Biochemist: The target is a DAHP synthase ferredoxin-like domain-containing protein from Prosthecochloris.

Target sequence: MGLENFIVQVNNRCSRQEFASIIDNVRKAGGEIVAQLPDQSTLIITIESSLKKQIEAMPLVELVGGIRIQPKPLRRIQVRQRSTQ

Starting antibody Fv, numbered sequentially along each chain: VH: EVQLVESGGGLVQPGRSLRLSCTASGFTVGDRLMSWVRQAPGKGLEWVAEIKDKAYGGHTEYAESVKGRFTISRDDSKSIVYLQMNSLRTEDTALYYCTRIGQIDTDLYTIYLPGMDVWGKGTTVTVSS VL: DIQMTQSPSSVSASVGDRVTITCRASQSVSSYLNWYQQKPGKAPKLLIYAASALQSGVPSRFSGSGSGTDFTLTISSLQPEDFASYFCQQGRSTPYTFGGGTKVEME

A model of the two together, with the target as the first chain:
């Protein structure tokens, strides 16, 4: 068994406090929060695949599905030395 | 509005070549995984080829049945995905769909979803003597 | 290649019925399993991705479940617009293979 990435969707009427509690419980189960989407109802997590069922069983969690992720390249700052300003 | 429109299908003789085009609007093709899927008359769906986004180096993969004969490519400036089909056979007769793989973008990550979220209407290729 | 076996091949059903379609993979696909709807003369439409995630704009009467090798699509109360063919598809590894389809038709 190994680490796997999951999309986690919760009930869209979940309060901010309830959502924070879900995040805490994912971490207590040994998961890492990769991203919290702006809709405040979707998490991207990394956790041992054997623990997927524990996340699925959490109150207000409606979906846990496998996904793949890729880090984006760091944005480099380019300095322009021409006097176009 | 996201849209895929295929063109370039037609009737060709075995052994000949044909190039399909998929014109995309509403998104940047170089940022997405794109595929071709075909459906022979009265048959199921068969994945044909995939071209990965630029972050994956634009690598291509092919179904064994078309490897060495078909080439997927894209032109980002024209927002077009191509399927070059060489050495066509009668078993290549099908309706060819252009598809896009689902994706969520965050500031730090691209999240690839396992599904084809946008399909064109298809273009028909008939290979017959 | 991962073979995807759907059952049944067809279902006769009435508006309001609960319809269940199953899909079995020849080896584990984890949760990389998708469901599509296809009406005659139309392109397939994504319904469910990642085994159970509902695609945007898809009615909540559609649901997916399963992991590993065994998967189910359920339509909780069939509507007139749901008479169509349904295909599963694994997205775990190339070639991304499709099931043979299930035609849901009016009884």

Structural biologist: All structures and binding outcomes here are predictions from modelled interfaces, not measurements.

Biochemist: What does the first trial, heavy-chain D105→I, do?

Structural biologist: This CDR-H3 aspartate lies against target K72 and forms a salt bridge with it. With isoleucine, the modelled interface deteriorates. The new side chain only grazes the lysine, and losing the charge pair probably explains the cost.

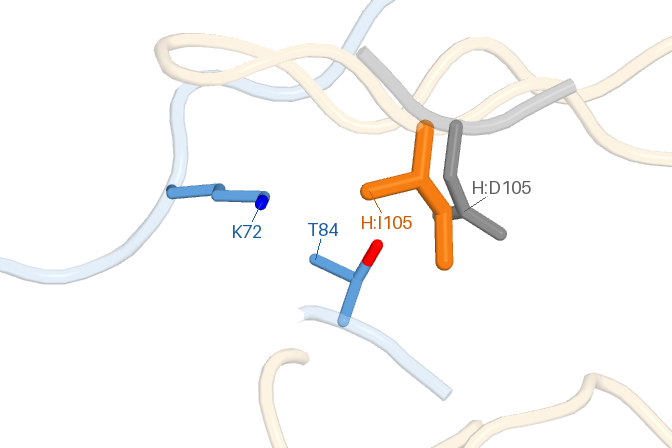
Heavy-chain D105→I near target K72 and T84, with the old side chain gray, the new one orange and target residues blue. Each close-up shows one of several predicted models, with close polar atoms joined by dashes; only those that persist from model to model count as bonds in the text.

Biochemist: And heavy-chain Y112→F, in the same loop?

Structural biologist: The tyrosine rests against target R68, pairs with its backbone and hydrogen-bonds to target Q70. The variant ranks lower. Phenylalanine lacks the hydroxyl, which may matter, but its pose is too uncertain to tell.

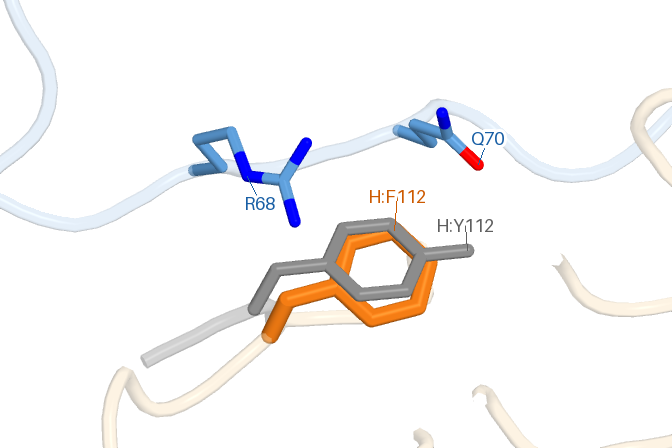
Heavy-chain Y112→F beside target R68 and Q70.

Biochemist: What about heavy-chain T110→I?

Structural biologist: This CDR-H3 threonine shares a backbone hydrogen bond with target Q70. The ranking is essentially unchanged, so threonine stays. Isoleucine keeps that bond and leans on target K72, and heavy-chain Y112 settles against target Q70, but heavy-chain D105 loses its salt bridge. The gains and loss may cancel.

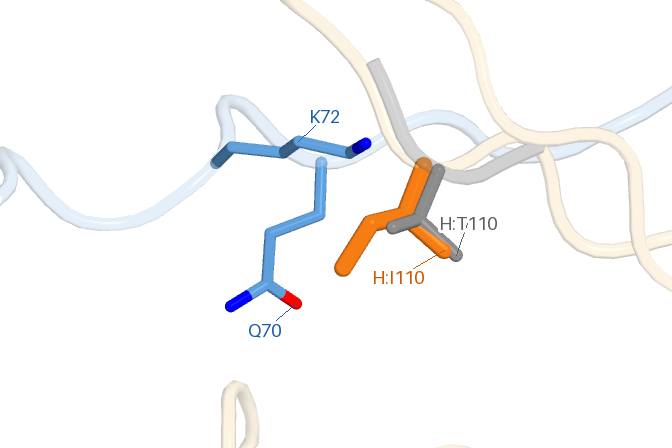
Heavy-chain T110→I with target Q70 and K72.

Biochemist: How does heavy-chain D105→Y fare?

Structural biologist: It again replaces the salt-bridge partner of target K72, and the design ranks lower. No reliable pose emerges, though the missing negative charge is a plausible cause.

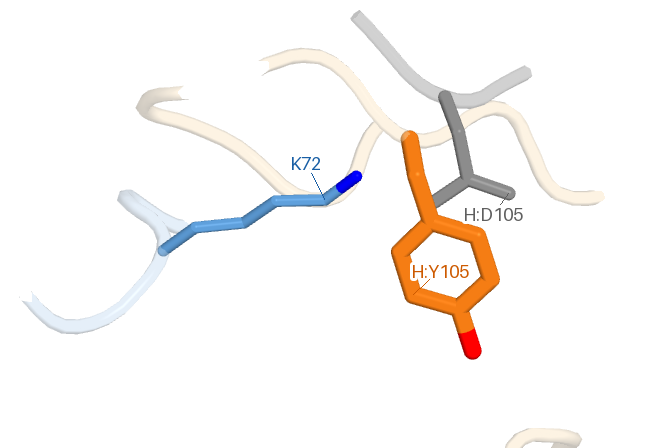
Heavy-chain D105→Y, overlaid on the earlier pose, near target K72.

Biochemist: What happens with light-chain S31→N?

Structural biologist: This CDR-L1 serine hydrogen-bonds to the backbone of target G66. The modelled interface deteriorates. Asparagine merely brushes target L63, G65 and G66, and the pose shifts. Light-chain Y32 loses its packing and hydrogen bond with target I67, while light-chain A50 leaves target G65. The larger amide seems to fit poorly so near the target backbone.

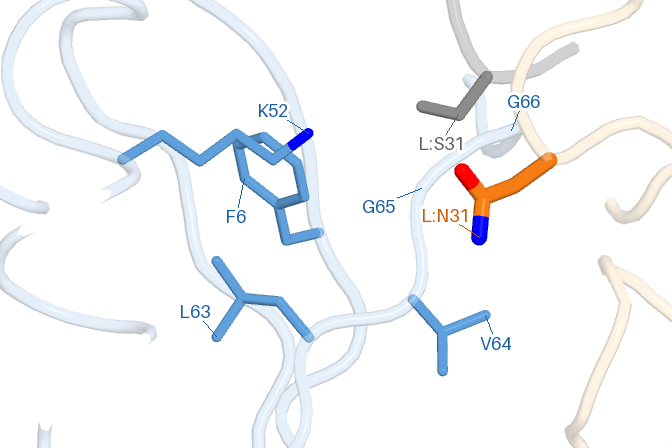
Light-chain S31→N among target F6, K52 and L63 through G66.

Biochemist: And light-chain S31→Q?

Structural biologist: Exchanging the same serine, with its bond to target G66, for glutamine also ranks lower. The pose is uncertain, but both results suggest a need for a short side chain.

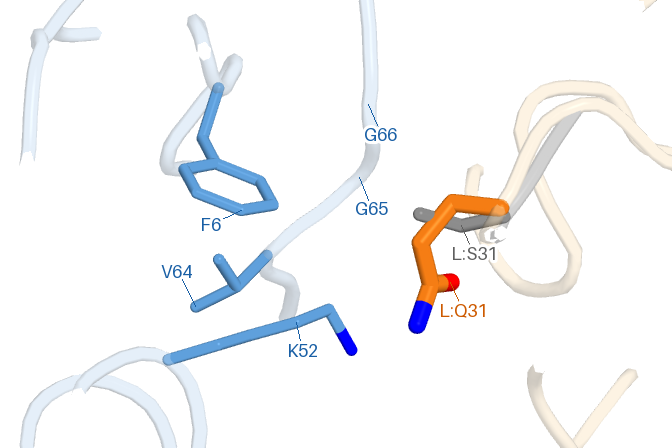
Light-chain S31→Q, overlaid on the earlier pose, near target F6, K52 and V64 through G66.

Biochemist: What does heavy-chain D105→T give?

Structural biologist: The aspartate paired with target K72 becomes small, polar and neutral. The modelled interface deteriorates. Threonine hardly reaches the lysine, although heavy-chain Y112 gains packing against target Q70. Three quite different neutral replacements now point to charge as the useful property.

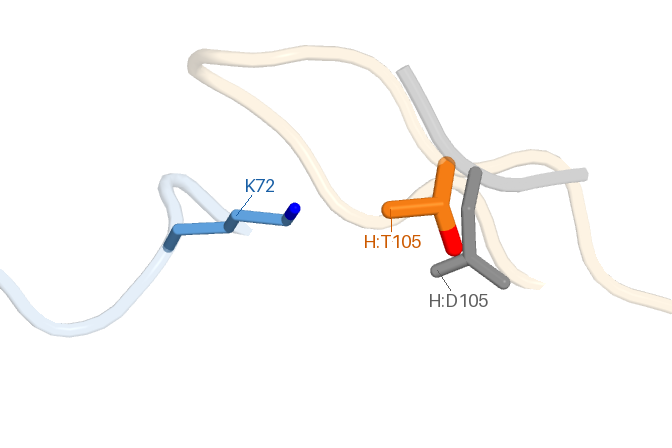
Heavy-chain D105→T beside target K72.

Biochemist: How about light-chain A53→N, in CDR-L2?

Structural biologist: The alanine just grazes target L63. This variant ranks lower. Yet asparagine hydrogen-bonds to target Q9 and nestles against Q9 and L63, while heavy-chain Y112 adds packing with target Q70. The contacts don't explain the result.

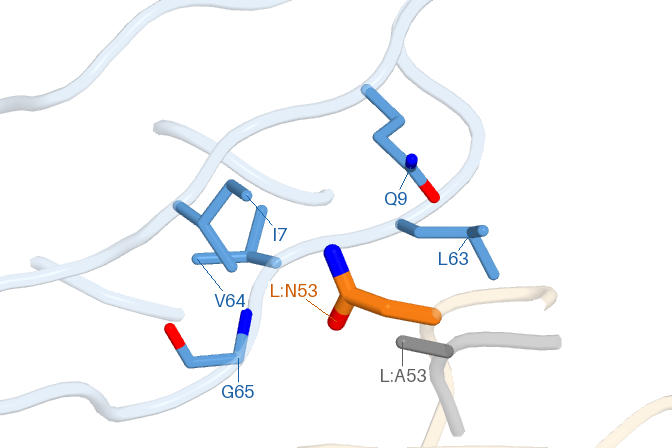
Light-chain A53→N among target I7, Q9 and L63 through G65.

Biochemist: And heavy-chain G115→L?

Structural biologist: This CDR-H3 glycine has no lasting target contact. Leucine ranks lower, leaving the starting design as the running best. Without a dependable pose, I can only suggest that the loop needs glycine's small size or flexibility.

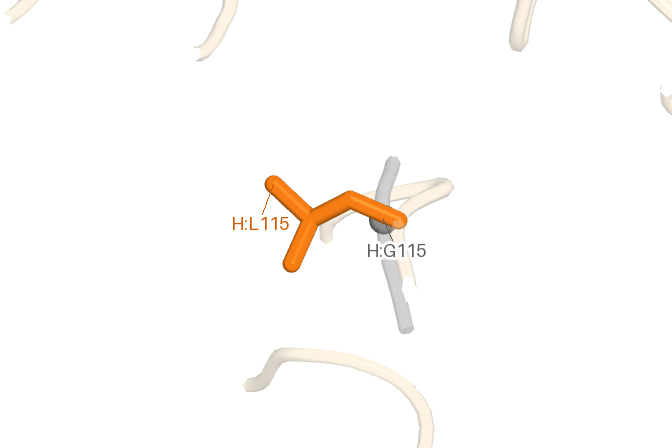
Heavy-chain G115→L, with no target residue close enough to draw.

Biochemist: What comes of heavy-chain A55→I?

Structural biologist: This CDR-H2 alanine hydrogen-bonds through its backbone to target Q70. The modelled interface improves, making this the running best. In place of that bond, isoleucine lies against target K72 and P73, and neighbouring heavy-chain Y56 gains packing with target P71 and a hydrogen bond to its backbone. The larger hydrophobic group probably suits the proline ring and the lysine's hydrocarbon stem.

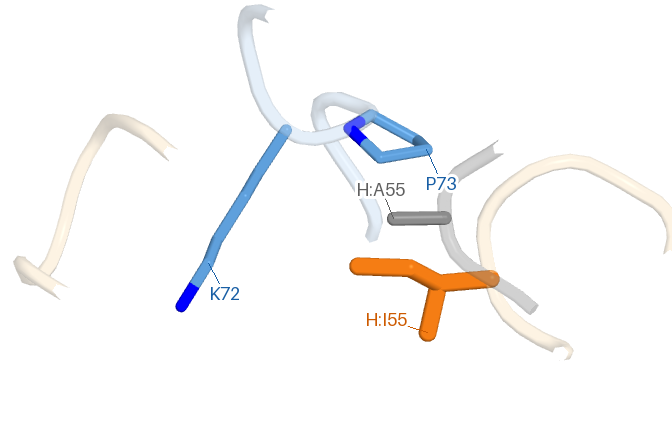
Heavy-chain A55→I near target K72 and P73, with the old binder overlaid on the new pose.

Biochemist: On that background, what does heavy-chain I111→Y do?

Structural biologist: This CDR-H3 isoleucine sits against target I44 and I67. The modelled interface deteriorates sharply. The variant cannot be placed with confidence, but a bulky ring with a polar tip may be a poor match for that hydrophobic patch.

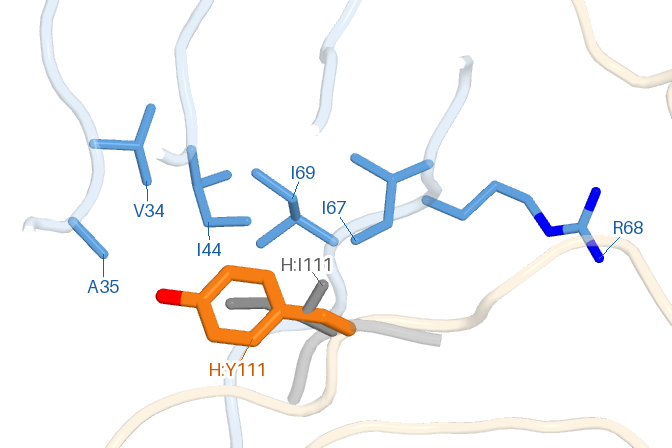
Heavy-chain I111→Y among target V34, A35, I44 and I67 through I69.

Biochemist: And light-chain Y96→D, in CDR-L3?

Structural biologist: The tyrosine makes no consistent contact with the target. Aspartate ranks lower. It makes none either, so direct contacts offer no explanation. Perhaps the ring supports neighbouring loops.

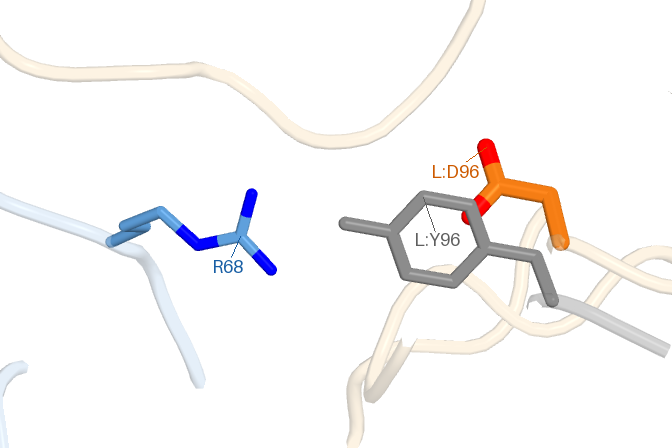
Light-chain Y96→D near target R68.

Biochemist: What happens when heavy-chain Y112→F is tried on this running best?

Structural biologist: Here the tyrosine has its packing and backbone bond with target R68, but no hydrogen bond to target Q70. Again, phenylalanine ranks lower. It keeps both interactions and adds packing against target Q70. The hydroxyl seems useful for a reason these contacts don't reveal.

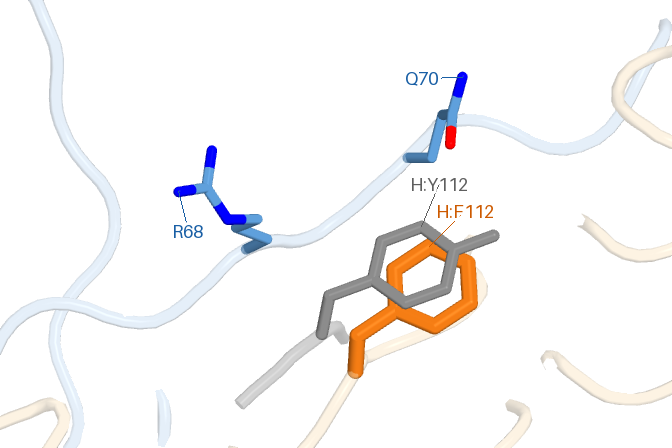
Heavy-chain Y112→F with target R68 and Q70.

Biochemist: How does light-chain A53→G fare?

Structural biologist: The alanine now rests against target L63. With glycine the design ranks far higher and becomes the running best. Glycine scarcely meets that leucine, but light-chain framework residue Y49 now lies against it, and light-chain Y96 gains a hydrogen bond to target R68. Removing the methyl may let the light chain settle better, which would also fit the larger asparagine ranking lower.

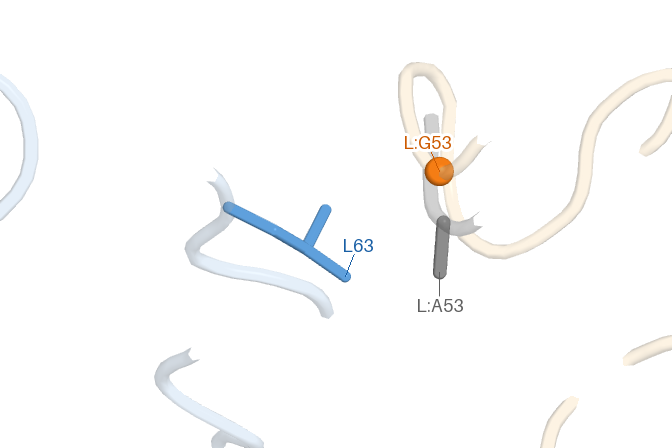
Light-chain A53→G beside target L63.

Biochemist: And heavy-chain D107→E?

Structural biologist: This CDR-H3 aspartate only skims target K72. The modelled interface holds about level, so the substitution is not kept. Glutamate's contact is just as marginal, suggesting that the extra length adds little.

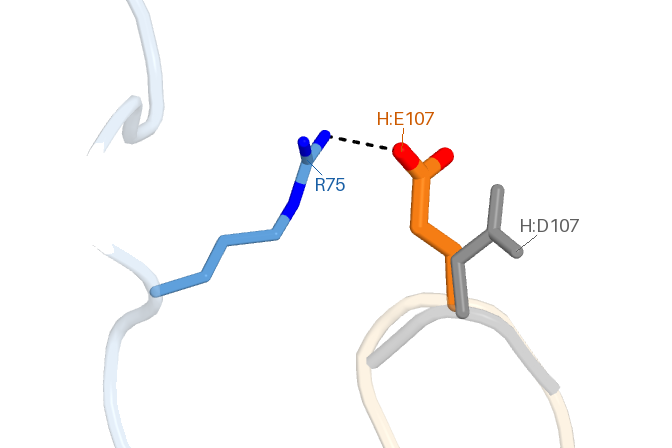
Heavy-chain D107→E near target R75.

Biochemist: Which design is best overall?

Structural biologist: The one carrying heavy-chain A55→I and light-chain A53→G. It ranks far higher than the start, and its interface is predicted with confidence.

Its sequence: VH: EVQLVESGGGLVQPGRSLRLSCTASGFTVGDRLMSWVRQAPGKGLEWVAEIKDKIYGGHTEYAESVKGRFTISRDDSKSIVYLQMNSLRTEDTALYYCTRIGQIDTDLYTIYLPGMDVWGKGTTVTVSS VL: DIQMTQSPSSVSASVGDRVTITCRASQSVSSYLNWYQQKPGKAPKLLIYAASGLQSGVPSRFSGSGSGTDFTLTISSLQPEDFASYFCQQGRSTPYTFGGGTKVEME

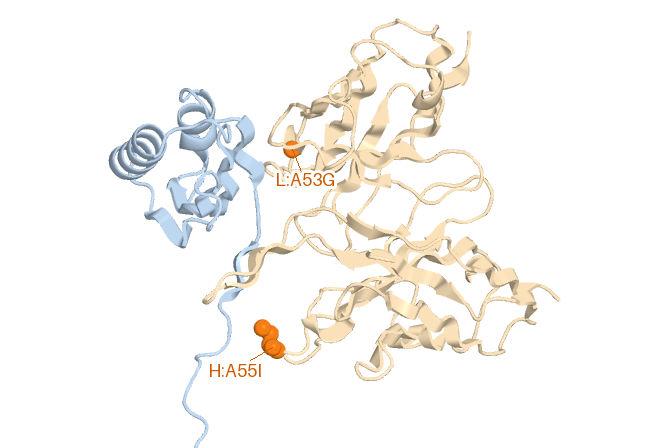
The whole final complex, with the target pale blue, the binder pale orange and side chains that differ from the start as orange spheres.

Biochemist: So what does this target want from a binder?

Structural biologist: The predictions favor a CDR-H3 that pairs backbone to backbone with the target, joining heavy-chain L108, T110 and Y112 to target K72, Q70 and R68. Hydrophobic packing accompanies this: heavy-chain I111 meets target I44 and I67, heavy-chain Y109 meets target V34, I69 and P71, and heavy-chain I104 meets target L37. Among the residues tried, the heavy chain does best with a negative charge at 105, tyrosine at 112, and isoleucine at 55, where it covers target K72 and P73 alongside heavy-chain Y56.

On the light chain, they favor small residues facing target L63 through G66, namely serine at 31 and glycine at 53. Light-chain tyrosines 32, 49 and 96 supply packing or hydrogen bonds to target I67, L63 and R68, respectively.

They disfavor neutral replacements at heavy-chain 105, added bulk at heavy-chain 111 or 115, amides at light-chain 31 or 53, and aspartate at light-chain 96. Extra contacts alone do not ensure a higher rank, and trimming a side chain may help its neighbours reach the target.